The starting design is a 66-residue minibinder that lays two helices against the thiamine biosynthesis protein ThiS.

Target sequence: MTARVVLPGLLRDLADGAAELPVELEGPAPLADVLDLAFEPWPILASRIRDERGEIRRHVNVFVDGEDAKRAEGVRTEVGPQATVHVINAVSGG

Starting binder: SNPESNKILNFFLDDIDEIIEEQGDIEGAKRLVRELVKQMRIIFEPETVQHMEDQMKKRIEEKENQ

Computed backbone of the complex, before any changes:
Amino acid sequence: MTARVVLPGLLRDLADGAAELPVELEGPAPLADVLDLAFEPWPILASRIRDERGEIRRHVNVFVDGEDAKRAEGVRTEVGPQATVHVINAVSGG
Amino acid sequence: SNPESNKILNFFLDDIDEIIEEQGDIEGAKRLVRELVKQMRIIFEPETVQHMEDQMKKRIEEKENQ
Repeated sequence: MTARVVLPGLLRDLADGAAELPVELEGPAPLADVLDLAFEPWPILASRIRDERGEIRRHVNVFVDGEDAKRAEGVRTEVGPQATVHVINAVSGG
Repeated sequence: SNPESNKILNFFLDDIDEIIEEQGDIEGAKRLVRELVKQMRIIFEPETVQHMEDQMKKRIEEKENQ
């Protein structure tokens, strides 16, 4: 089954123009594993989304089927094998 | 609009409320909306983006007029 990681425009340049990155999953997996699989070819892209501890960066929101991962379990949030993961790089004041 | 986009919209409406109510930064909320719409146009269908943009701008106007 295929989950999809949808990239914002600024990050697509770092993934050779890809609009979304497919991830093959046999069942539910932690967001950390899904992002590791999606970004394996693109280490610079990975560093824009996750910090050195592997947590989602402050200015980045990752939504799993519309639910913000930071408000759930962060990178430990469960991702279904057909989920859509949206990455939004919002510049917030806070 | 699909349930995922509505959840994402509601998340950012809460963010707008916090920026205005807790920080008093209406101009900051307007800047956030402009940046979000740029990204949303790439991610979502035009009809969905128009709805999200309209709702975020409406929320800011409501806060400005209070």

On the binder's first helix, I8, F11 and F12 gather around the target's F63, while K7 and D14 form salt bridges with the target's E67 and R71. The second helix brings Q39, I42 and I43 to the region around the target's P8 and N89, and F44, in the following loop, rests on the target's H86. All structures and binding effects here come from computer models, not measurements. Each new design modifies the best one so far, called the working design.

## Design 1: position 11

The first substitution is F to K at position 11, where the phenylalanine lies against the target's N61, F63, D68 and R71. This variant is predicted to bind about as well as the starting design. Lysine gives up the contact with N61, keeps the others and forms a salt bridge with D68, which may offset losing the ring. The start remains the working design.

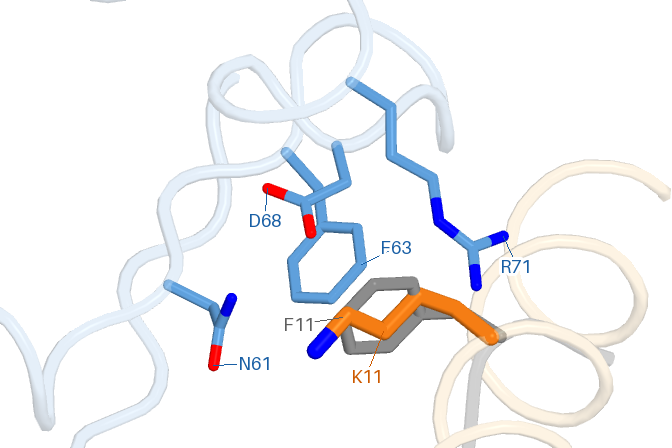
F to K at position 11, with the old side chain gray, the new one orange and the target's N61, F63, D68 and R71 blue. Each close-up shows one of several predicted models, with close polar atoms joined by dashes; the text counts only contacts that most of the models share.

## Design 2: positions 8 and 39

This design pairs I to P at position 8 with Q to N at position 39. I8 touches the target's F63, G66 and H86, while Q39 meets the target's P8 and hydrogen bonds to its N89 backbone. Predicted binding is far looser, and the pair is dropped. The binder cannot be placed reliably, so its contacts are unknown. Proline may disrupt the first helix, though either substitution could contribute.

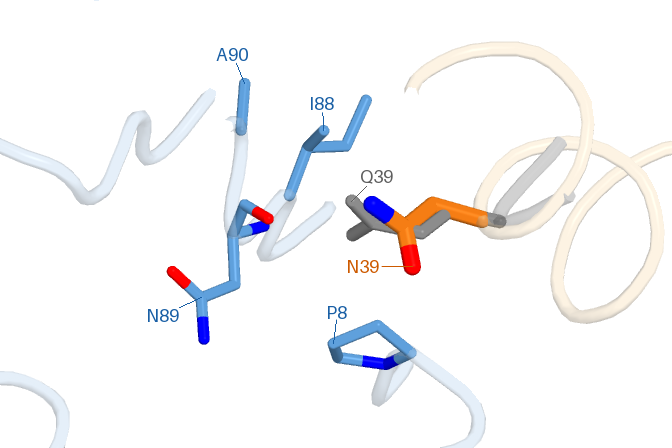
Q to N at position 39, overlaid on the earlier pose beside the target's P8, I88, N89 and A90.

## Design 3: position 4

Next comes E to I at position 4, early in the first helix, where glutamate sits against the target's D65. Incorporating it is predicted to boost affinity greatly. Isoleucine still touches D65 but is uncharged, so the gain probably comes from relieving repulsion between acidic side chains. This becomes the working design.

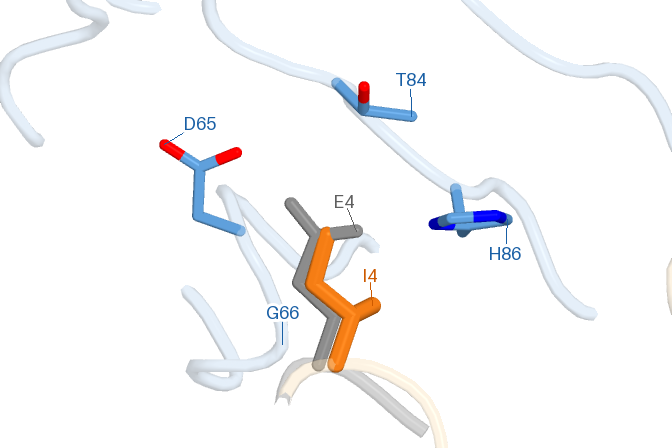
E to I at position 4, near the target's D65, G66, T84 and H86.

## Design 4: positions 12 and 44

Here F to I at position 12 accompanies F to L at position 44. F12 covers the target's F63, I88 and A90, and F44 leans on its H86. Adding both is expected to make binding much weaker, so the phenylalanines stay. No dependable bound arrangement emerges. The replacements are still hydrophobic, which suggests that size or ring shape matters at one or both sites.

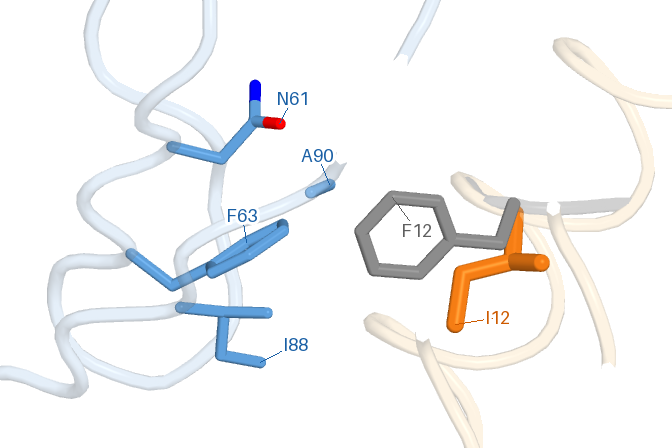
F to I at position 12, overlaid on the earlier pose with the target's N61, F63, I88 and A90.

## Design 5: positions 35 and 42

The second helix receives E to N at position 35 and I to D at position 42. E35 has no lasting contact, and I42 touches the target's G9. The pair is predicted to be highly beneficial for binding, and both join the working design.

N35 now hydrogen bonds to the target's N89 backbone. D42 sits against the target's P8 and G9, bonds to the G9 backbone and uses its own backbone to bond with the target's R12. The binder's Q39 and I43 also gain contact with P8. Short polar side chains seem to suit this exposed backbone, although their separate contributions are unknown.

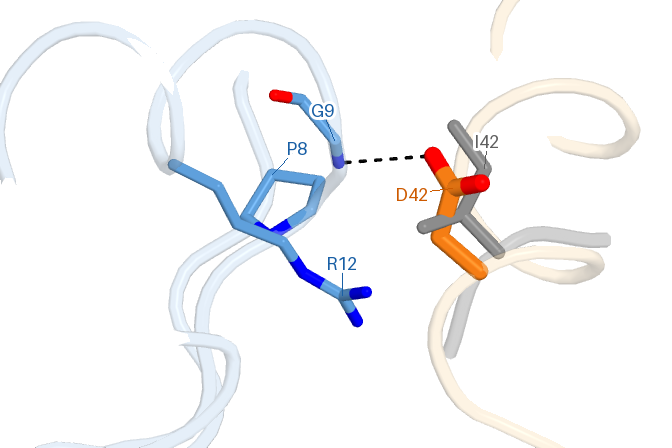
I to D at position 42, beside the target's P8, G9 and R12.

## Design 6: positions 14 and 44

The substitutions are D to P at position 14 and F to M at position 44. D14 forms a salt bridge with the target's R71, and F44 contacts its H86. Grafting them onto the working design greatly loosens its modelled grip, and neither is kept. Neither new residue holds a contact with the target. The lost salt bridge, the lost ring and a proline within a helix are all plausible causes.

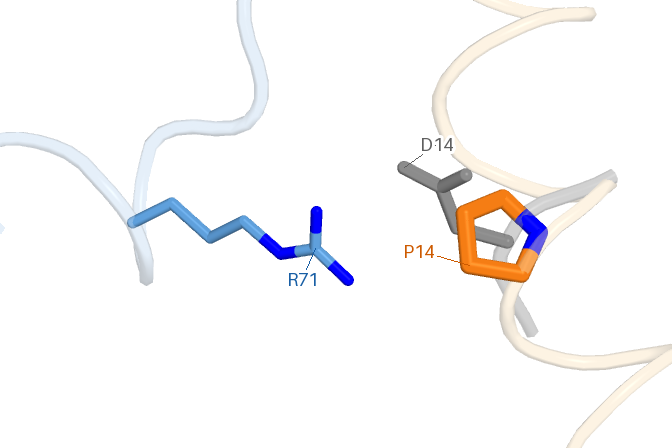
D to P at position 14, with the target's R71.

## Design 7: positions 11 and 39

This design combines F to Y at position 11 with Q to M at position 39. F11 touches the target's N61, F63, D68 and R71, and Q39 bonds to its N89 backbone. The variant is predicted to be a much weaker binder and is set aside.

Tyrosine keeps the ring's contacts and adds a hydrogen bond to N61. Methionine touches the target's P8, I88 and N89 without the backbone bond. The binder's N35 loses its own bond too, and D42 parts from P8. Those losses may outweigh anything tyrosine adds.

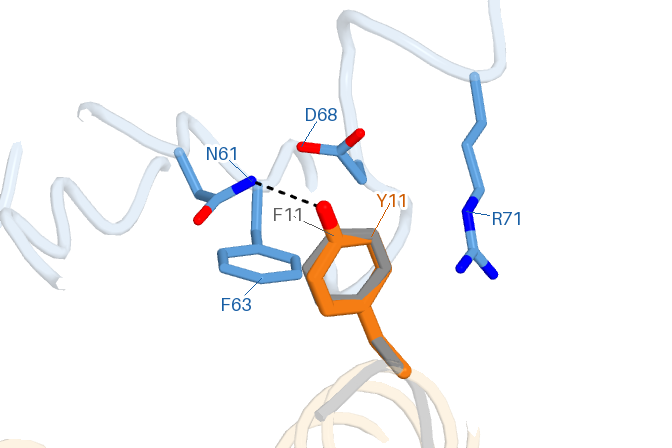
F to Y at position 11, among the target's N61, F63, D68 and R71.

## Design 8: positions 7 and 8

Neighbours change together: K to R at position 7 and I to A at position 8. K7 touches the target's G66 and pairs with its E67, while I8 rests on its F63 and H86. Binding is computed to be far looser, with no trustworthy placement on the target. Since arginine preserves the charge, the gap left by alanine is the likelier cause, though it is not tested alone. The working design stands.

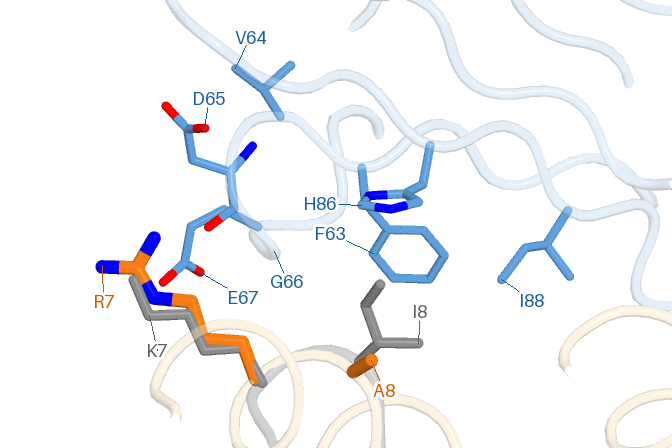
K to R at position 7 and I to A at position 8, overlaid on the earlier pose near the target's F63, G66, E67 and H86.

## Design 9: position 39

Q to N at position 39 now appears alone, shortening the side chain that meets the target's P8 and N89. Incorporating it is expected to reduce affinity. Asparagine keeps the N89 backbone bond and touches the target's I88, but it no longer reaches P8, and the binder's N35 loses its bond to N89. Glutamine's extra length seems to let these contacts coexist, and Q39 stays.

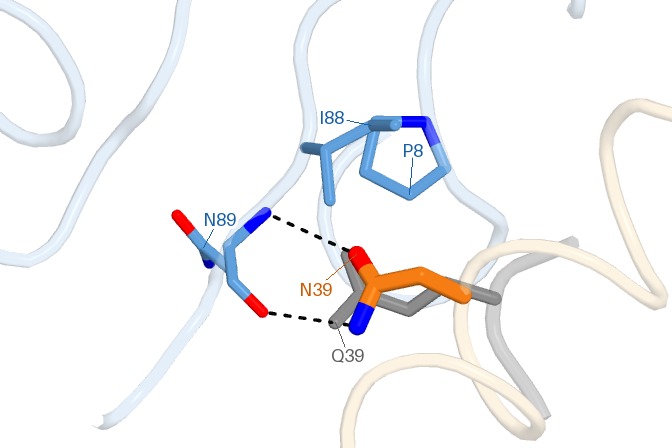
Q to N at position 39, with the target's P8, I88 and N89.

## Design 10: positions 23 and 35

Here Q to K at position 23 joins N to D at position 35. Q23 only grazes the target's G94, while N35 bonds to its N89 backbone. Adding the pair should make little difference to predicted binding. Neither replacement keeps a regular contact, which suggests that the N35 hydrogen bond is dispensable in this setting. Neither is carried forward.

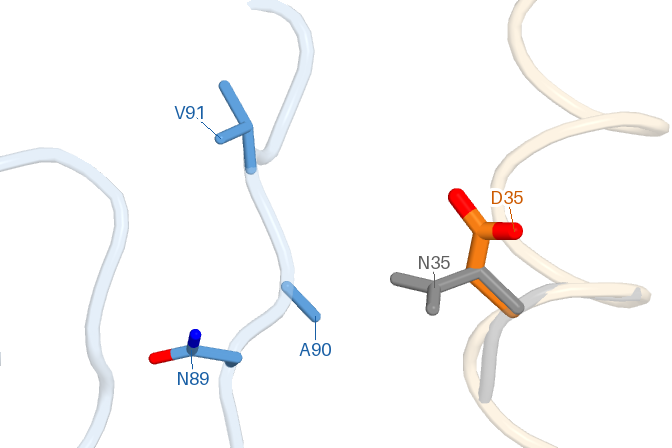
N to D at position 35, near the target's N89, A90 and V91.

## Design 11: positions 5 and 40

The substitutions are S to A at position 5, in the first helix, and M to F at position 40, in the second. Neither original residue consistently touches the target. Together they are predicted to benefit binding, and both enter the working design.

F40 reaches the target's I88, as does the binder's Q39, while A5 makes no lasting contact. The ring may extend the hydrophobic interface and alanine may steady its helix, but the effects cannot be separated.

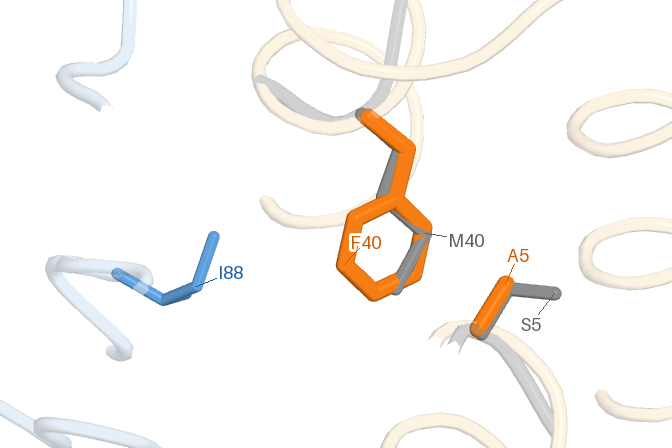
M to F at position 40 and S to A at position 5, with the target's I88.

## Design 12: positions 7 and 42

This design makes K to H at position 7 and D to F at position 42. K7 touches the target's G66, and D42 engages its P8, G9 and R12. The computed grip loosens sharply, so both are discarded. Histidine keeps the G66 contact. Phenylalanine lies against G9 and R12 but loses P8 and the G9 backbone bond, and the binder's Q39 leaves the target's I88. That pattern points to position 42, where a bulky ring cannot accept aspartate's hydrogen bond.

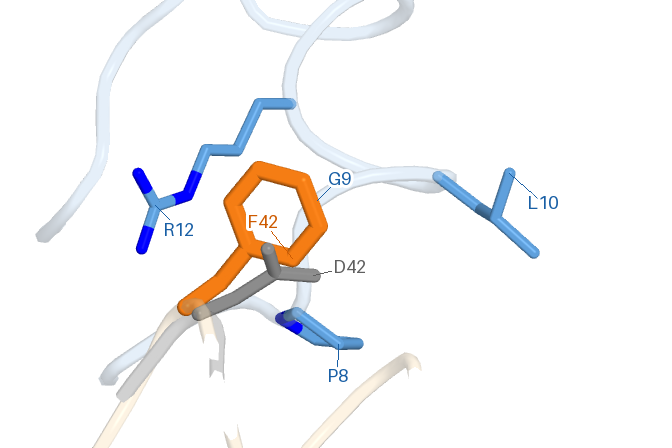
D to F at position 42, beside the target's P8, G9, L10 and R12.

## Design 13: positions 11 and 35

Next are F to P at position 11 and N to E at position 35. F11 occupies its patch beside the target's F63, and N35 now bonds to the target's backbone at N89 and V91. The variant is a far weaker binder in the model and is not kept.

Proline retains most of the ring's partners, while glutamate only brushes the target's L10 and N89. The binder's F12 trades the target's A90 for N61, and the binder's L32 loses the target's A90 and S92. These scattered changes suggest a shifted fit, perhaps from a distorted helix or the longer side chain at 35.

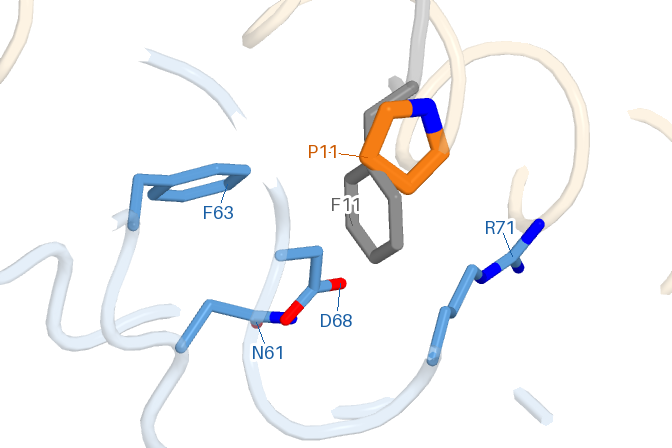
F to P at position 11, with the target's N61, F63, D68 and R71.

## Design 14: position 44

F to R at position 44 alone replaces the loop's ring against the target's H86. The prediction is much looser binding. Arginine hydrogen bonds to H86, but this apparently cannot replace aromatic packing. That reading also fits the earlier designs containing leucine and methionine here. F44 stays.

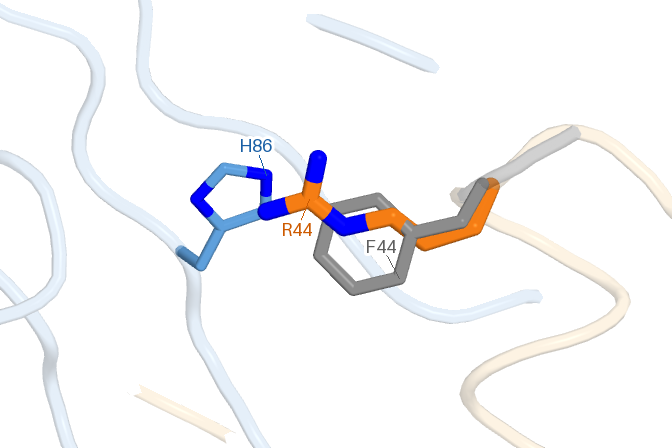
F to R at position 44, beside the target's H86.

## Design 15: position 11

F to T at position 11 puts a small polar residue where the ring meets the target's N61, F63, D68 and R71. Incorporating it is not expected to alter affinity appreciably. Threonine keeps all but N61, and its backbone bonds to R71. The binder's F12 picks up N61, and its D15 forms a salt bridge with R71. As with lysine, polar contacts seem to compensate for the ring. The working design retains F11.

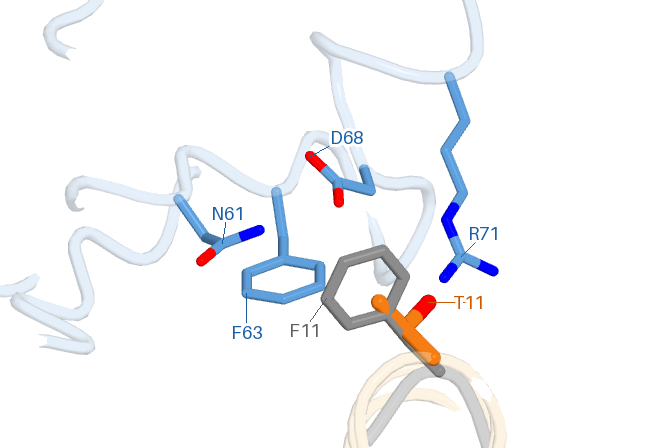
F to T at position 11, among the target's N61, F63, D68 and R71.

## Design 16: positions 36 and 39

This design couples L to I at position 36 with Q to M at position 39. L36 skims the target's I88 and A90, while Q39 contacts its P8, L10, I88 and N89. Adding both should weaken predicted binding, and neither is adopted.

I36 makes no consistent contact. Methionine gains A90 but loses L10 and the N89 backbone bond, and the binder's F12 and L32 part from A90. The missing bond is a plausible cause, shared with the earlier design carrying M39.

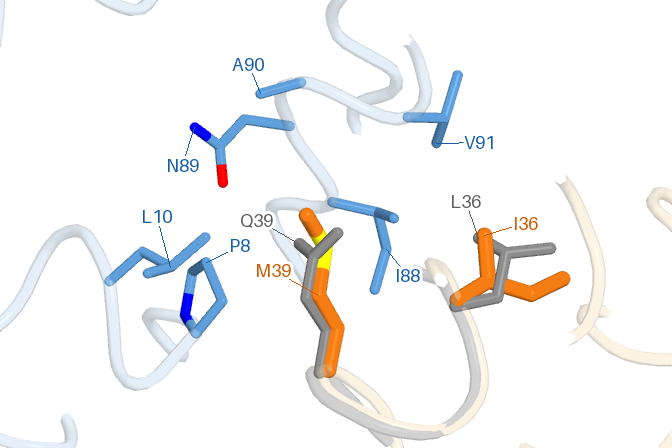
Q to M at position 39 and L to I at position 36, near the target's P8, L10, I88, N89 and A90.

## Design 17: position 31

R to S at position 31 shortens a second-helix residue that lightly brushes the target's tail at S92, G93 and G94. It is predicted to be roughly neutral for binding. Serine keeps only a faint contact with G93, so arginine probably contributes little here. The working design is unchanged.

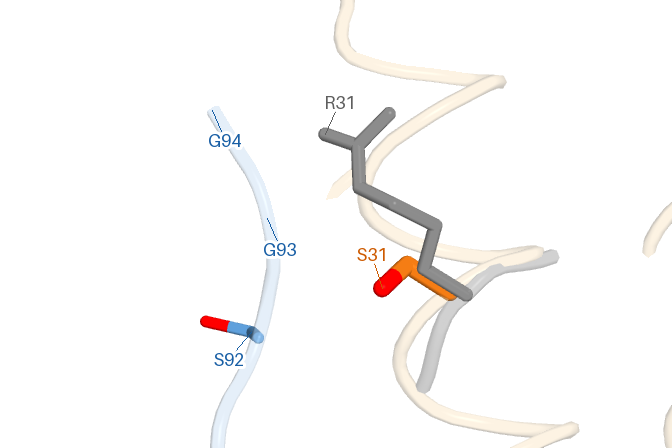
R to S at position 31, with the target's S92, G93 and G94.

## Design 18: position 7

K to S at position 7 changes a residue lying against the target's G66. Grafting it onto the working design leaves the modelled grip essentially unchanged. Serine touches G66 too, suggesting that this contact needs neither length nor charge. K7 is retained.

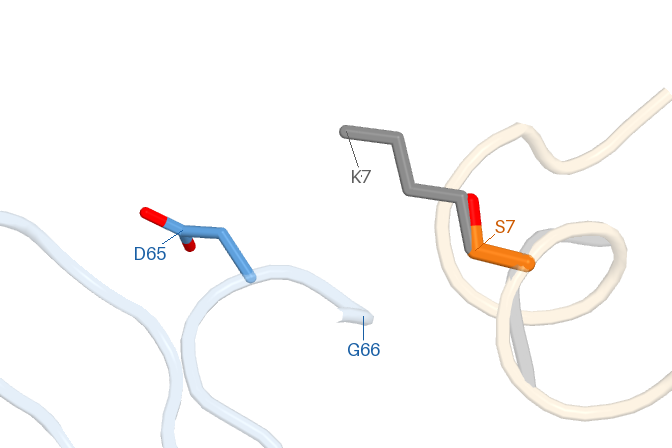
K to S at position 7, beside the target's D65 and G66.

## The resulting binder

The best of the series is design 11, predicted to bind far better than the start, with a confidently modelled interface. It carries E to I at position 4, S to A at 5, E to N at 35, M to F at 40 and I to D at 42.

Final binder: SNPIANKILNFFLDDIDEIIEEQGDIEGAKRLVRNLVKQFRDIFEPETVQHMEDQMKKRIEEKENQ

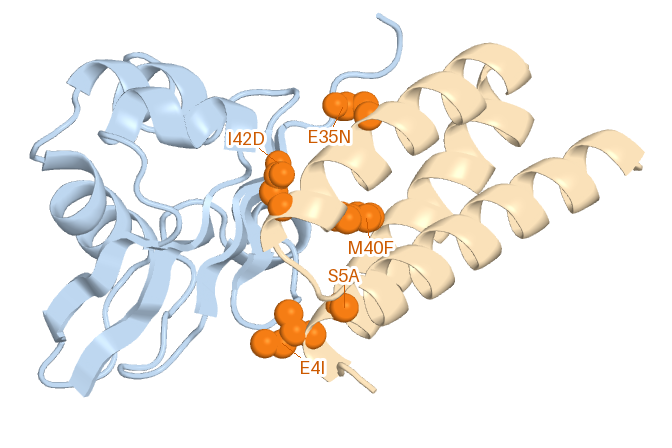
The final complex, with the target pale blue, the binder pale orange and side chains that differ from the start as orange spheres.

## What ThiS wants from a binder

The predictions favor substantial hydrophobic side chains over the target's strand residues F63, H86 and I88. The binder supplies these with isoleucine at 8 and phenylalanines at 12, 40 and 44, though only position 44 is tested alone. Beside the target's D65, uncharged isoleucine at position 4 is strongly preferred to glutamate.

Along the second helix, the predictions favor polar side chains sized to reach the target's backbone: glutamine at 39 for N89 and, judging from paired substitutions, aspartate at 42 for G9. Position 35 appears to accept asparagine or aspartate. Positions 7 and 31 tolerate serine, and position 11 tolerates lysine or threonine.

The models argue against an acid facing the target's D65, proline within the first helix, smaller side chains at 8 and 12, losing the ring at 44, and replacing the hydrogen-bonding residues at 39 and 42 with hydrophobic ones.